Interviewer: The target is an ASCH domain-containing protein from Nocardioides, with this sequence: MDAVENFWQVARSHARLQPLPGYFPATPVGAVPPPTWSFGEDPAQADAGLRALIDGTLTTLEVSLADLEAAGVPVPEVGTLGIVLDGSGHPRALVVTERVEVGPVEAVEHLRVLHSQ

The starting nanobody, numbered sequentially along its chain, is: EVQLVESGGGLVQPGGSLRLSCAASGFTFSDYNMGWFRQAPGQEREFVAWISSKNDRTYYSDSAKGRFTISRDNAKNTVYLQMNSLKPEDTGVYFCAKISADGFTRSLSFSWGQGTQVTVSS

Structure prediction before any mutation:
């Protein structure tokens, strides 16, 4: 909790100073941190995905439309924020959904890294 | 059916070079990130190299950086790993991987080949 809260305070300050195409903040200044996630249960997998994301080699996530419908979850929205954890559970990157491309069977979510540590 | 077939492994002296190949079929090769992982006996499988489908960017583990080069040929549905300045600690089975990032689960998904043995020994 405290590590994520501390990361969020630094990251949101830096993110305000960068132009964000298509991003309009949905939450008030000082709101709770965005949701966190990691790229898998295995620490090595989580670290590899995080590093690839920060280095720009991984920029997209693929979302099955059937999975979304089955779960009752909408297609990801542009401007959605997230905090990505490393394999030890430490917050390392603030990302935003920059673009979403919807195809016949899947949506492709394009992420932009707003801040990393 | 996704199929990944690695080749090019073998026995090599320290300081030597090998080039691994991975022939891919059963999916639209150019749409997917590809990578190489390796596993020594009694060890967990570890990341080696990653090549993006979208922007040709590459990413390497610390142990591979500067010595290994991943590349791909979309016309041949093949990904390569050029390994130079090989060390005994590079010994292991090298696996080619098709990499997907699932936006619903927020996790990586891998499809693996059977692997090719690389042995670096004097």
């Amino acid at each position: 909790m405290d590590a994520v809260e501390n990361f969020w305070q630094v990251a949101r300050s830096h993110a305000r100073l960068q132009p964000l195409p298509g991003y309009f903040p949905a939450t008030p200044v000082g709101a709770v941190p965005p949701p966190t996630w990691s790229f898998g249960e295995d620490p090595a997998q989580a670290d590899a995905g995080l590093r690839a994301l920060i280095d720009g080699t991984l920029t997209t996530l693929e979302v099955s439309l059937a999975d979304l419908e089955a779960a009752g979850v909408p297609v990801p929205e542009v401007g959605t924020l997230g905090i990505v954890l490393d394999g030890s559970g430490h917050p390392r990157a603030l990302v935003v959904t920059e673009r979403v491309e919807v195809g016949p069977v899947e949506a492709v979510e394009h992420l932009r890294v707003l801040h990393s540590q | 059916e996704v199929q990944l077939v690695e080749s090019g492994g073998g026995l090599v002296q320290p300081g030597g070079s090998l080039r691994l190949s991975c022939a891919a079929s059963g999916f639209t090769f150019s749409d997917y990130n590809m990578g190489w992982f390796r596993q020594a006996p009694g060890q967990e499988r570890e990341f080696v190299a990653w090549i993006s489908s979208k922007n040709d960017r590459t990413y390497y583990s610390d142990s591979a950086k500067g010595r290994f080069t991943i590349s791909r040929d979309n016309a041949k549905n093949t990904v390569y790993l050029q390994m130079n300045s090989l060390k005994p600690e590079d010994t292991g089975v090298y696996f080619c991987a098709k990499i997907s990032a699932d936006g619903f689960t927020r996790s990586l998904s891998f499809s693996w080949g059977q692997g090719t043995q690389v042995t670096v020994s004097s």

Designer: Nothing here is measured; structures and outcomes alike are computed predictions.

Interviewer: What does R57S+Y59F, in the binder's CDR2, do?

Designer: It is predicted to strengthen binding greatly and becomes the baseline. Binder R57 hydrogen-bonds to the backbone of target D55 and rests on target T57, whereas serine makes no lasting contact. Binder Y59 lies against target R51, A52 and T57; phenylalanine, lacking the hydroxyl, sits against A48 and R51. A less polar ring may suit that helical surface, but neither replacement can be credited alone.

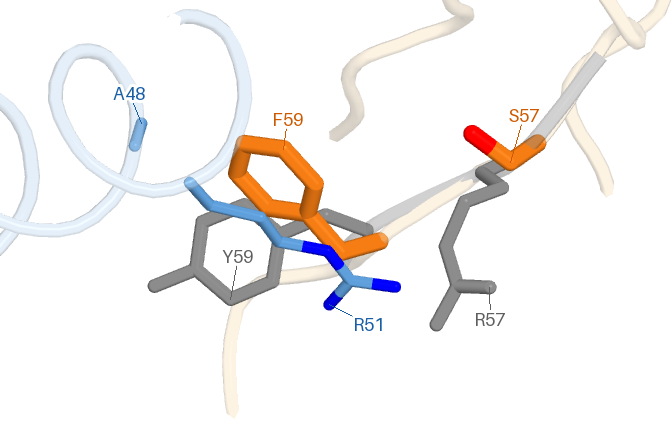
Binder R57S+Y59F near target A48 and R51, with the old binder overlaid on the new pose, old side chains gray, new ones orange and target residues blue. These views use one predicted model apiece and draw its polar contacts as dashes; only those that persist from model to model count as bonds in the text.

Interviewer: How does T58Y+A101W compare with that baseline?

Designer: It underperforms badly in silico and is dropped. Binder T58, in CDR2, has no regular partner, while A101, in CDR3, nestles against target F39 and L58 and pairs its backbone with target E62. The variant cannot be placed reliably. Tryptophan may be too bulky for the alanine's space, though T58Y could contribute.

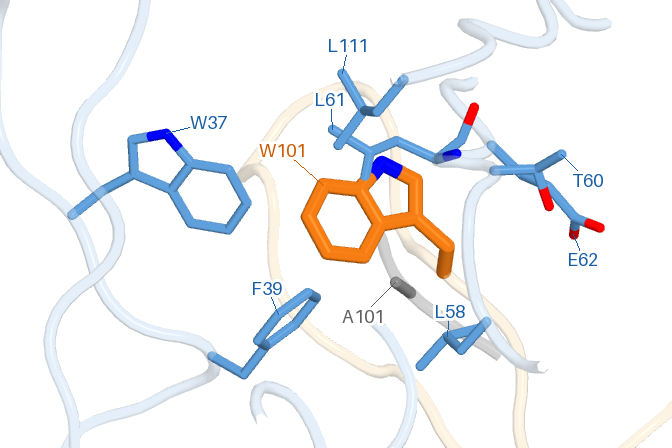
Binder A101W, overlaid on the earlier pose, among target residues including F39, L58, L61 and E62.

Interviewer: What about N33D, in CDR1?

Designer: That is expected to hurt, so asparagine stays. Binder N33 grazes target A52, T57 and L58, while aspartate reaches only T57. Other contacts shift: binder F37 gains target A48 as binder F59 loses it, and binder A101 loses target F39. A charge with no partner may unsettle this area, but such light contacts leave the cause uncertain.

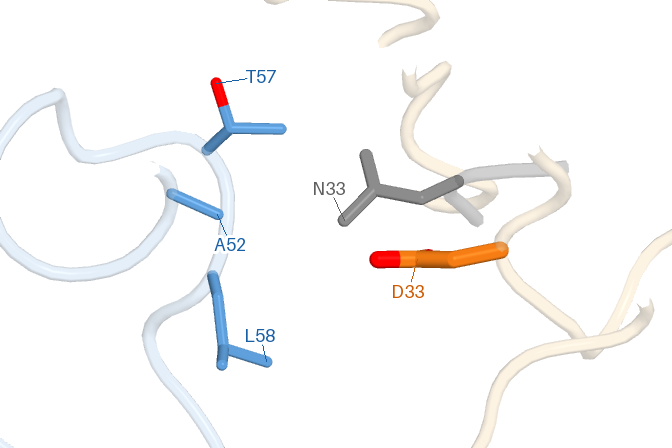
Binder N33D beside target A52, T57 and L58.

Interviewer: And F59L, back in CDR2?

Designer: It is predicted to weaken binding, and phenylalanine is retained. The ring lies against target A48 and R51. Leucine keeps R51 but exchanges A48 for target A52 and D55. Both side chains are hydrophobic, so shape may be the difference, with a flat ring fitting this helix better than a branched chain.

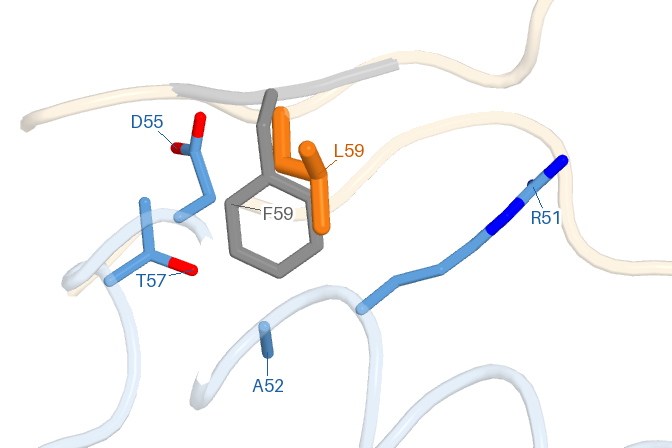
Binder F59L with target R51, A52, D55 and T57, the old binder overlaid on the new pose.

Interviewer: What happens with S100F, in CDR3?

Designer: This variant outperforms the baseline in silico and takes its place. Serine only brushes target L58 and E62, whereas phenylalanine presses against E62. Binder Y32 now leans on that glutamate too, although binder R106 loses its salt bridge to target E109. The rings plausibly cover the nonpolar stem of E62 well enough to outweigh that loss.

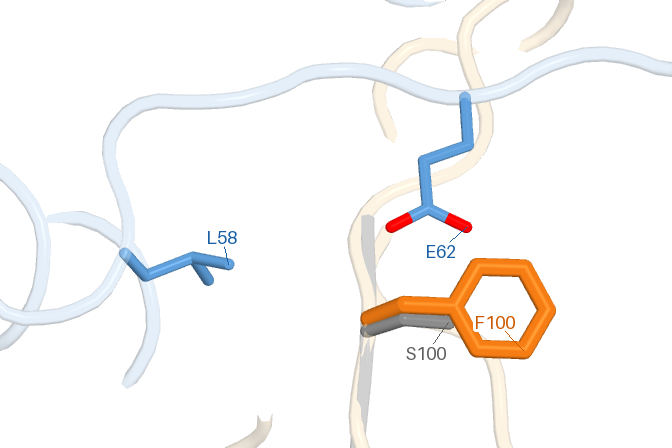
Binder S100F next to target L58 and E62.

Interviewer: With S100F in place, how does N33D fare?

Designer: Here it is predicted to be roughly neutral, and it is not adopted. Aspartate keeps the asparagine's faint contacts with target T57 and L58 but loses A52. Binder F47 gains target A48, and binder W50 gains target G49 and T57. Meanwhile, binder Y32 releases target E62, and binder S52 leaves target T57. These shifts may cancel, and the earlier result shows that a replacement's effect can depend on its background.

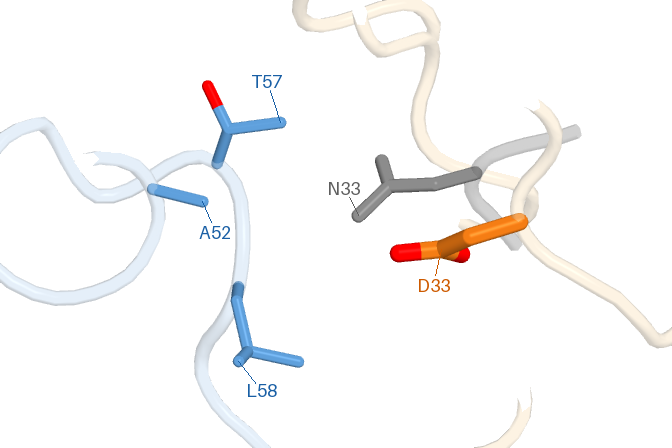
Binder N33D with target A52, T57 and L58.

Interviewer: What does A101H do in CDR3?

Designer: It is predicted to be strongly deleterious, so alanine stays. Binder A101 fits against target F39, L58 and L61 while its backbone bonds to target E62. With histidine, no dependable arrangement emerges. This replacement comes alone, and it suggests that a larger, polar ring is a poor match for that hydrophobic niche.

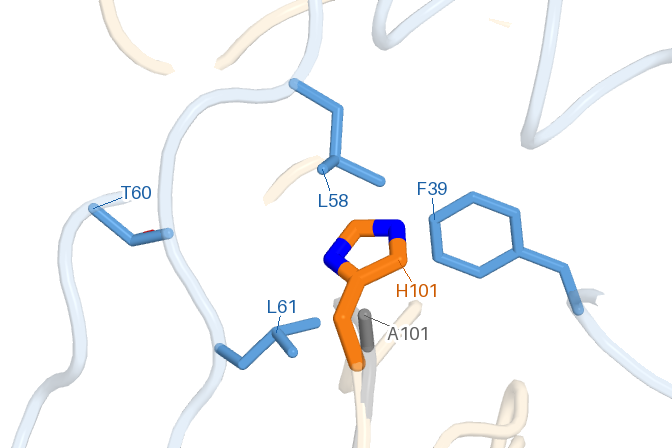
Binder A101H amid target F39, L58, T60 and L61.

Interviewer: Further along that loop, what about S107V?

Designer: Valine is expected to hurt a great deal and is rejected. Binder S107 skims target F39, G40 and Q45. Valine settles against F39, and the salt bridge from binder R106 to target E109 returns. Those apparent gains do not explain the result. A branched side chain might strain the loop, but that is conjecture.

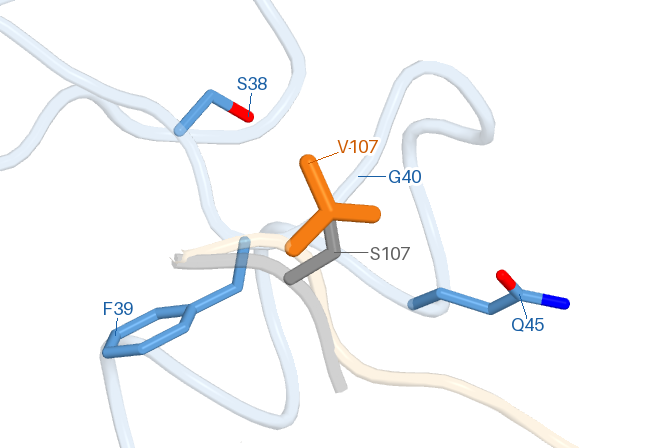
Binder S107V alongside target S38, F39, G40 and Q45.

Interviewer: How does F59Y+F100E turn out?

Designer: The pair is predicted to weaken binding sharply, leaving the baseline unchanged. Binder F59 rests on target R51 and binder F100 on target E62, but the variant has no trustworthy placement. A glutamate beside E62 could repel it while also removing the ring's cover. The share due to the restored tyrosine cannot be separated.

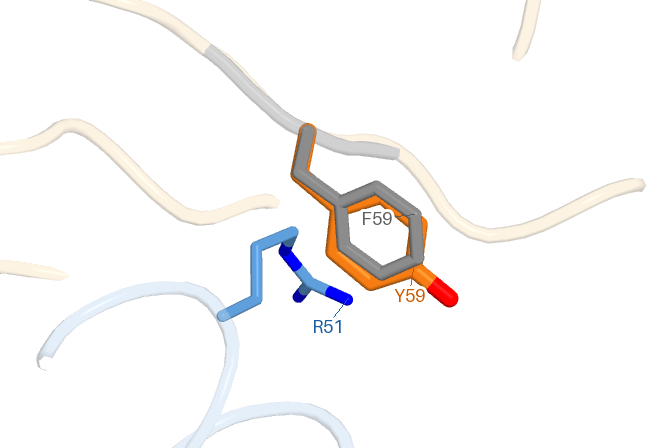
Binder F59Y near target R51, with the variant superimposed on the earlier pose.

Interviewer: And Y32R+N55S, spanning CDR1 and CDR2?

Designer: In silico it underperforms by a wide margin and is set aside. Binder Y32 both hydrogen-bonds to and lies against target E62; arginine forms a salt bridge instead. At binder position 55, serine loses a slight touch on target T57. Some contacts appear elsewhere, but binder A101 loses target F39, and binder L108 stops resting on target Q45. Charge pairing may be a poor substitute for close fit, although either replacement could be responsible.

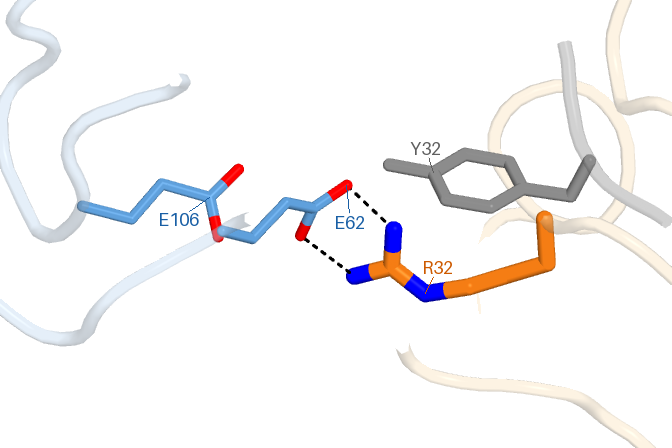
Binder Y32R with target E62 and E106.

Interviewer: What comes of A101F+S107A, both in CDR3?

Designer: Together they are expected to hurt severely, and neither is kept. In the baseline, binder A101 sits against target F39, L58 and L61, and binder S107 lightly meets target F39, G40 and Q45. The variant's position is too uncertain to read contacts. S107A may contribute, but every variant with a ring at binder position 101 fares poorly, even this nonpolar one, which points to limited room.

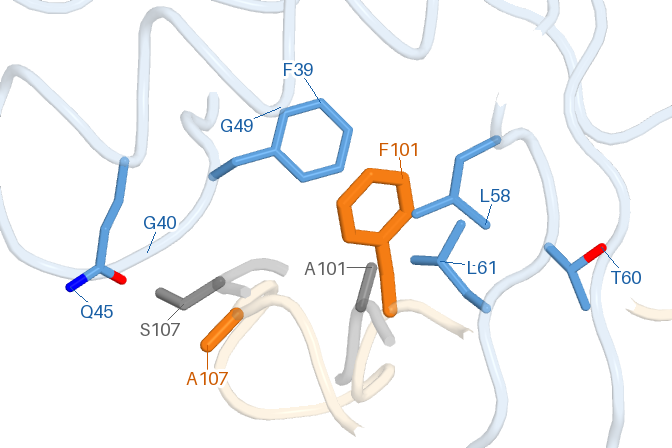
Binder A101F+S107A with target residues including F39, G40, Q45, L58 and L61.

Interviewer: What is the prediction for N33S+F59Y?

Designer: It is predicted to be highly deleterious, so the baseline stands. Binder N33 has only glancing contacts with target A52, T57 and L58, and binder F59 leans on target R51. No convincing complex is modelled for the variant. Tyrosine at position 59 again accompanies a poorer result, but it is never tested alone, and the contacts offer no clear cause.

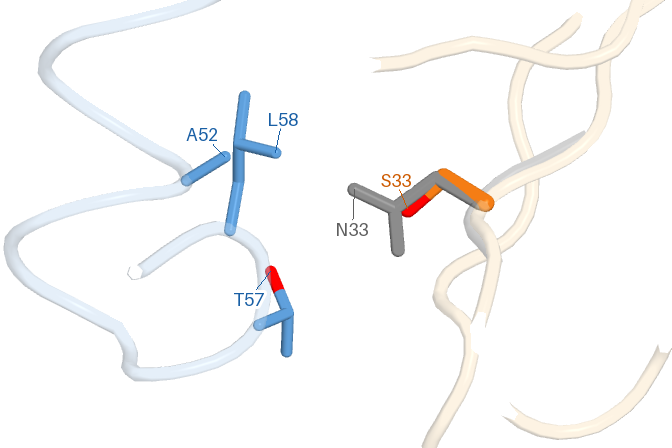
Binder N33S, overlaid on the earlier pose, beside target A52, T57 and L58.

Interviewer: How about W50Y+K54Q, in CDR2?

Designer: This combination is predicted to weaken binding markedly and is discarded. Binder W50 covers target A48 and A52, while binder K54 just reaches target G56. The variant finds no well-defined position. Small alanines leave a shallow surface that tryptophan's broad ring may cover better than tyrosine can, though losing the lysine's charge could also matter.

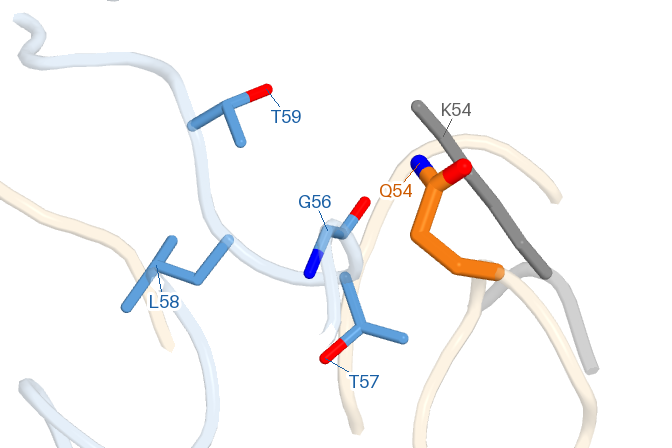
Binder K54Q, superimposed on the earlier pose, near target G56, T57, L58 and T59.

Interviewer: Where does N33S+S107T land?

Designer: It underperforms heavily in silico and is not carried forward. At binder position 33, serine trades faint contacts for a hydrogen bond to the backbone of target T57. At 107, threonine grazes target G40 but no longer F39 or Q45. Binder R106 gains a backbone bond to target G40, while binder L108 loses its own to target F39. Threonine branches like valine and may displace the loop, but N33S also appears in another poor variant, so the cause stays open.

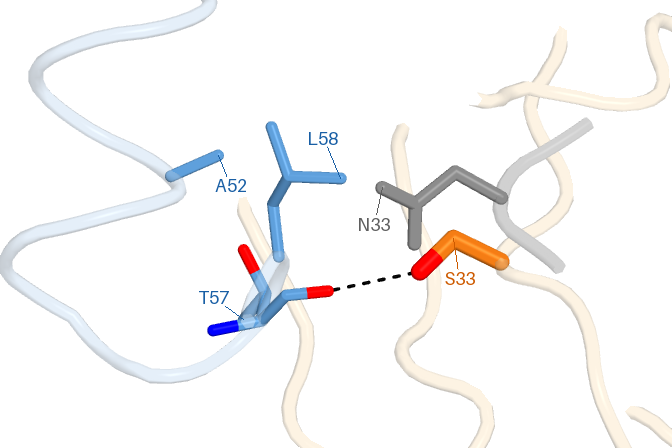
Binder N33S next to target A52, T57 and L58.

Interviewer: What does G103V do in CDR3?

Designer: It is expected to hurt greatly, so glycine remains. Binder G103 hydrogen-bonds, backbone to backbone, with E62 on a target strand. The valine variant cannot be positioned with any certainty. Glycine allows close approach and unusual backbone angles, and this pairing may need either.

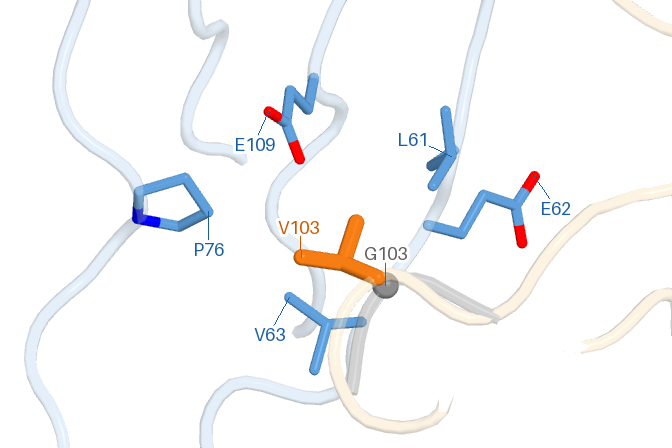
Binder G103V among target L61, E62, V63, P76 and E109.

Interviewer: And F104Y, next door?

Designer: Tyrosine is predicted to be deleterious and is not retained. Binder F104 lies against target A71 and V73, whereas tyrosine keeps only A71. The added hydroxyl probably suits this nonpolar patch poorly, since burying it without a hydrogen-bond partner costs energy.

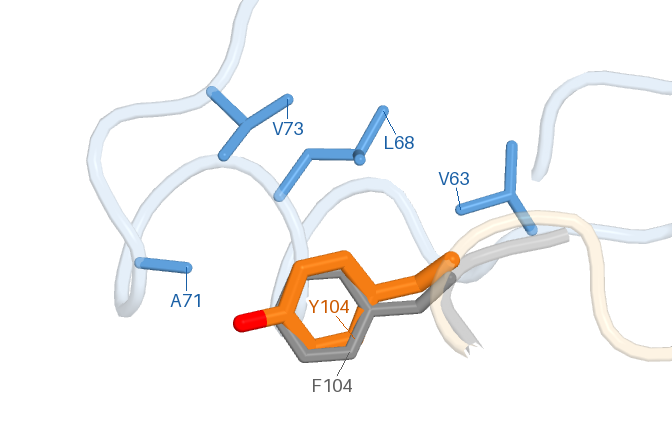
Binder F104Y with target V63, L68, A71 and V73.

Interviewer: Which design is best overall?

Designer: The one carrying R57S+Y59F+S100F. It far outperforms the starting nanobody in silico, and its interface is predicted with moderate confidence. Its sequence is: EVQLVESGGGLVQPGGSLRLSCAASGFTFSDYNMGWFRQAPGQEREFVAWISSKNDSTFYSDSAKGRFTISRDNAKNTVYLQMNSLKPEDTGVYFCAKIFADGFTRSLSFSWGQGTQVTVSS

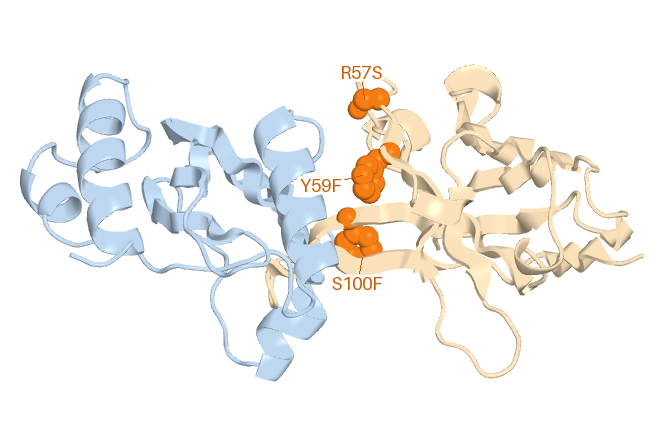
The whole final complex, with the target pale blue, the binder pale orange and the side chains of R57S+Y59F+S100F as orange spheres.

Interviewer: So what does this target want from a binder?

Designer: The predictions favor a CDR3 that pairs closely with the target's backbone, through binder A101 and G103 at target E62 and binder L108 at target F39. That appears to call for small residues: alanine at 101, glycine at 103 and serine at 107. Binder R106 adds contact with target W37 and L61, though it and L108 are never varied.

Around that loop, they favor aromatic cover: binder Y32 and F100 over target E62, binder W50 over target A48 and A52, binder F59 against target R51, and binder F104 against target A71 and V73. Single replacements support phenylalanine at 59, 100 and 104, while the case for Y32, W50 and S57 rests on paired changes.

They disfavor rings at binder position 101, valine at 103 or 107, leucine at 59, a hydroxyl on the ring at 104, and probably a negative charge at 100. An extra salt bridge or hydrogen bond is no assurance of stronger predicted binding here; a snug loop flanked by well-fitted rings seems to matter more.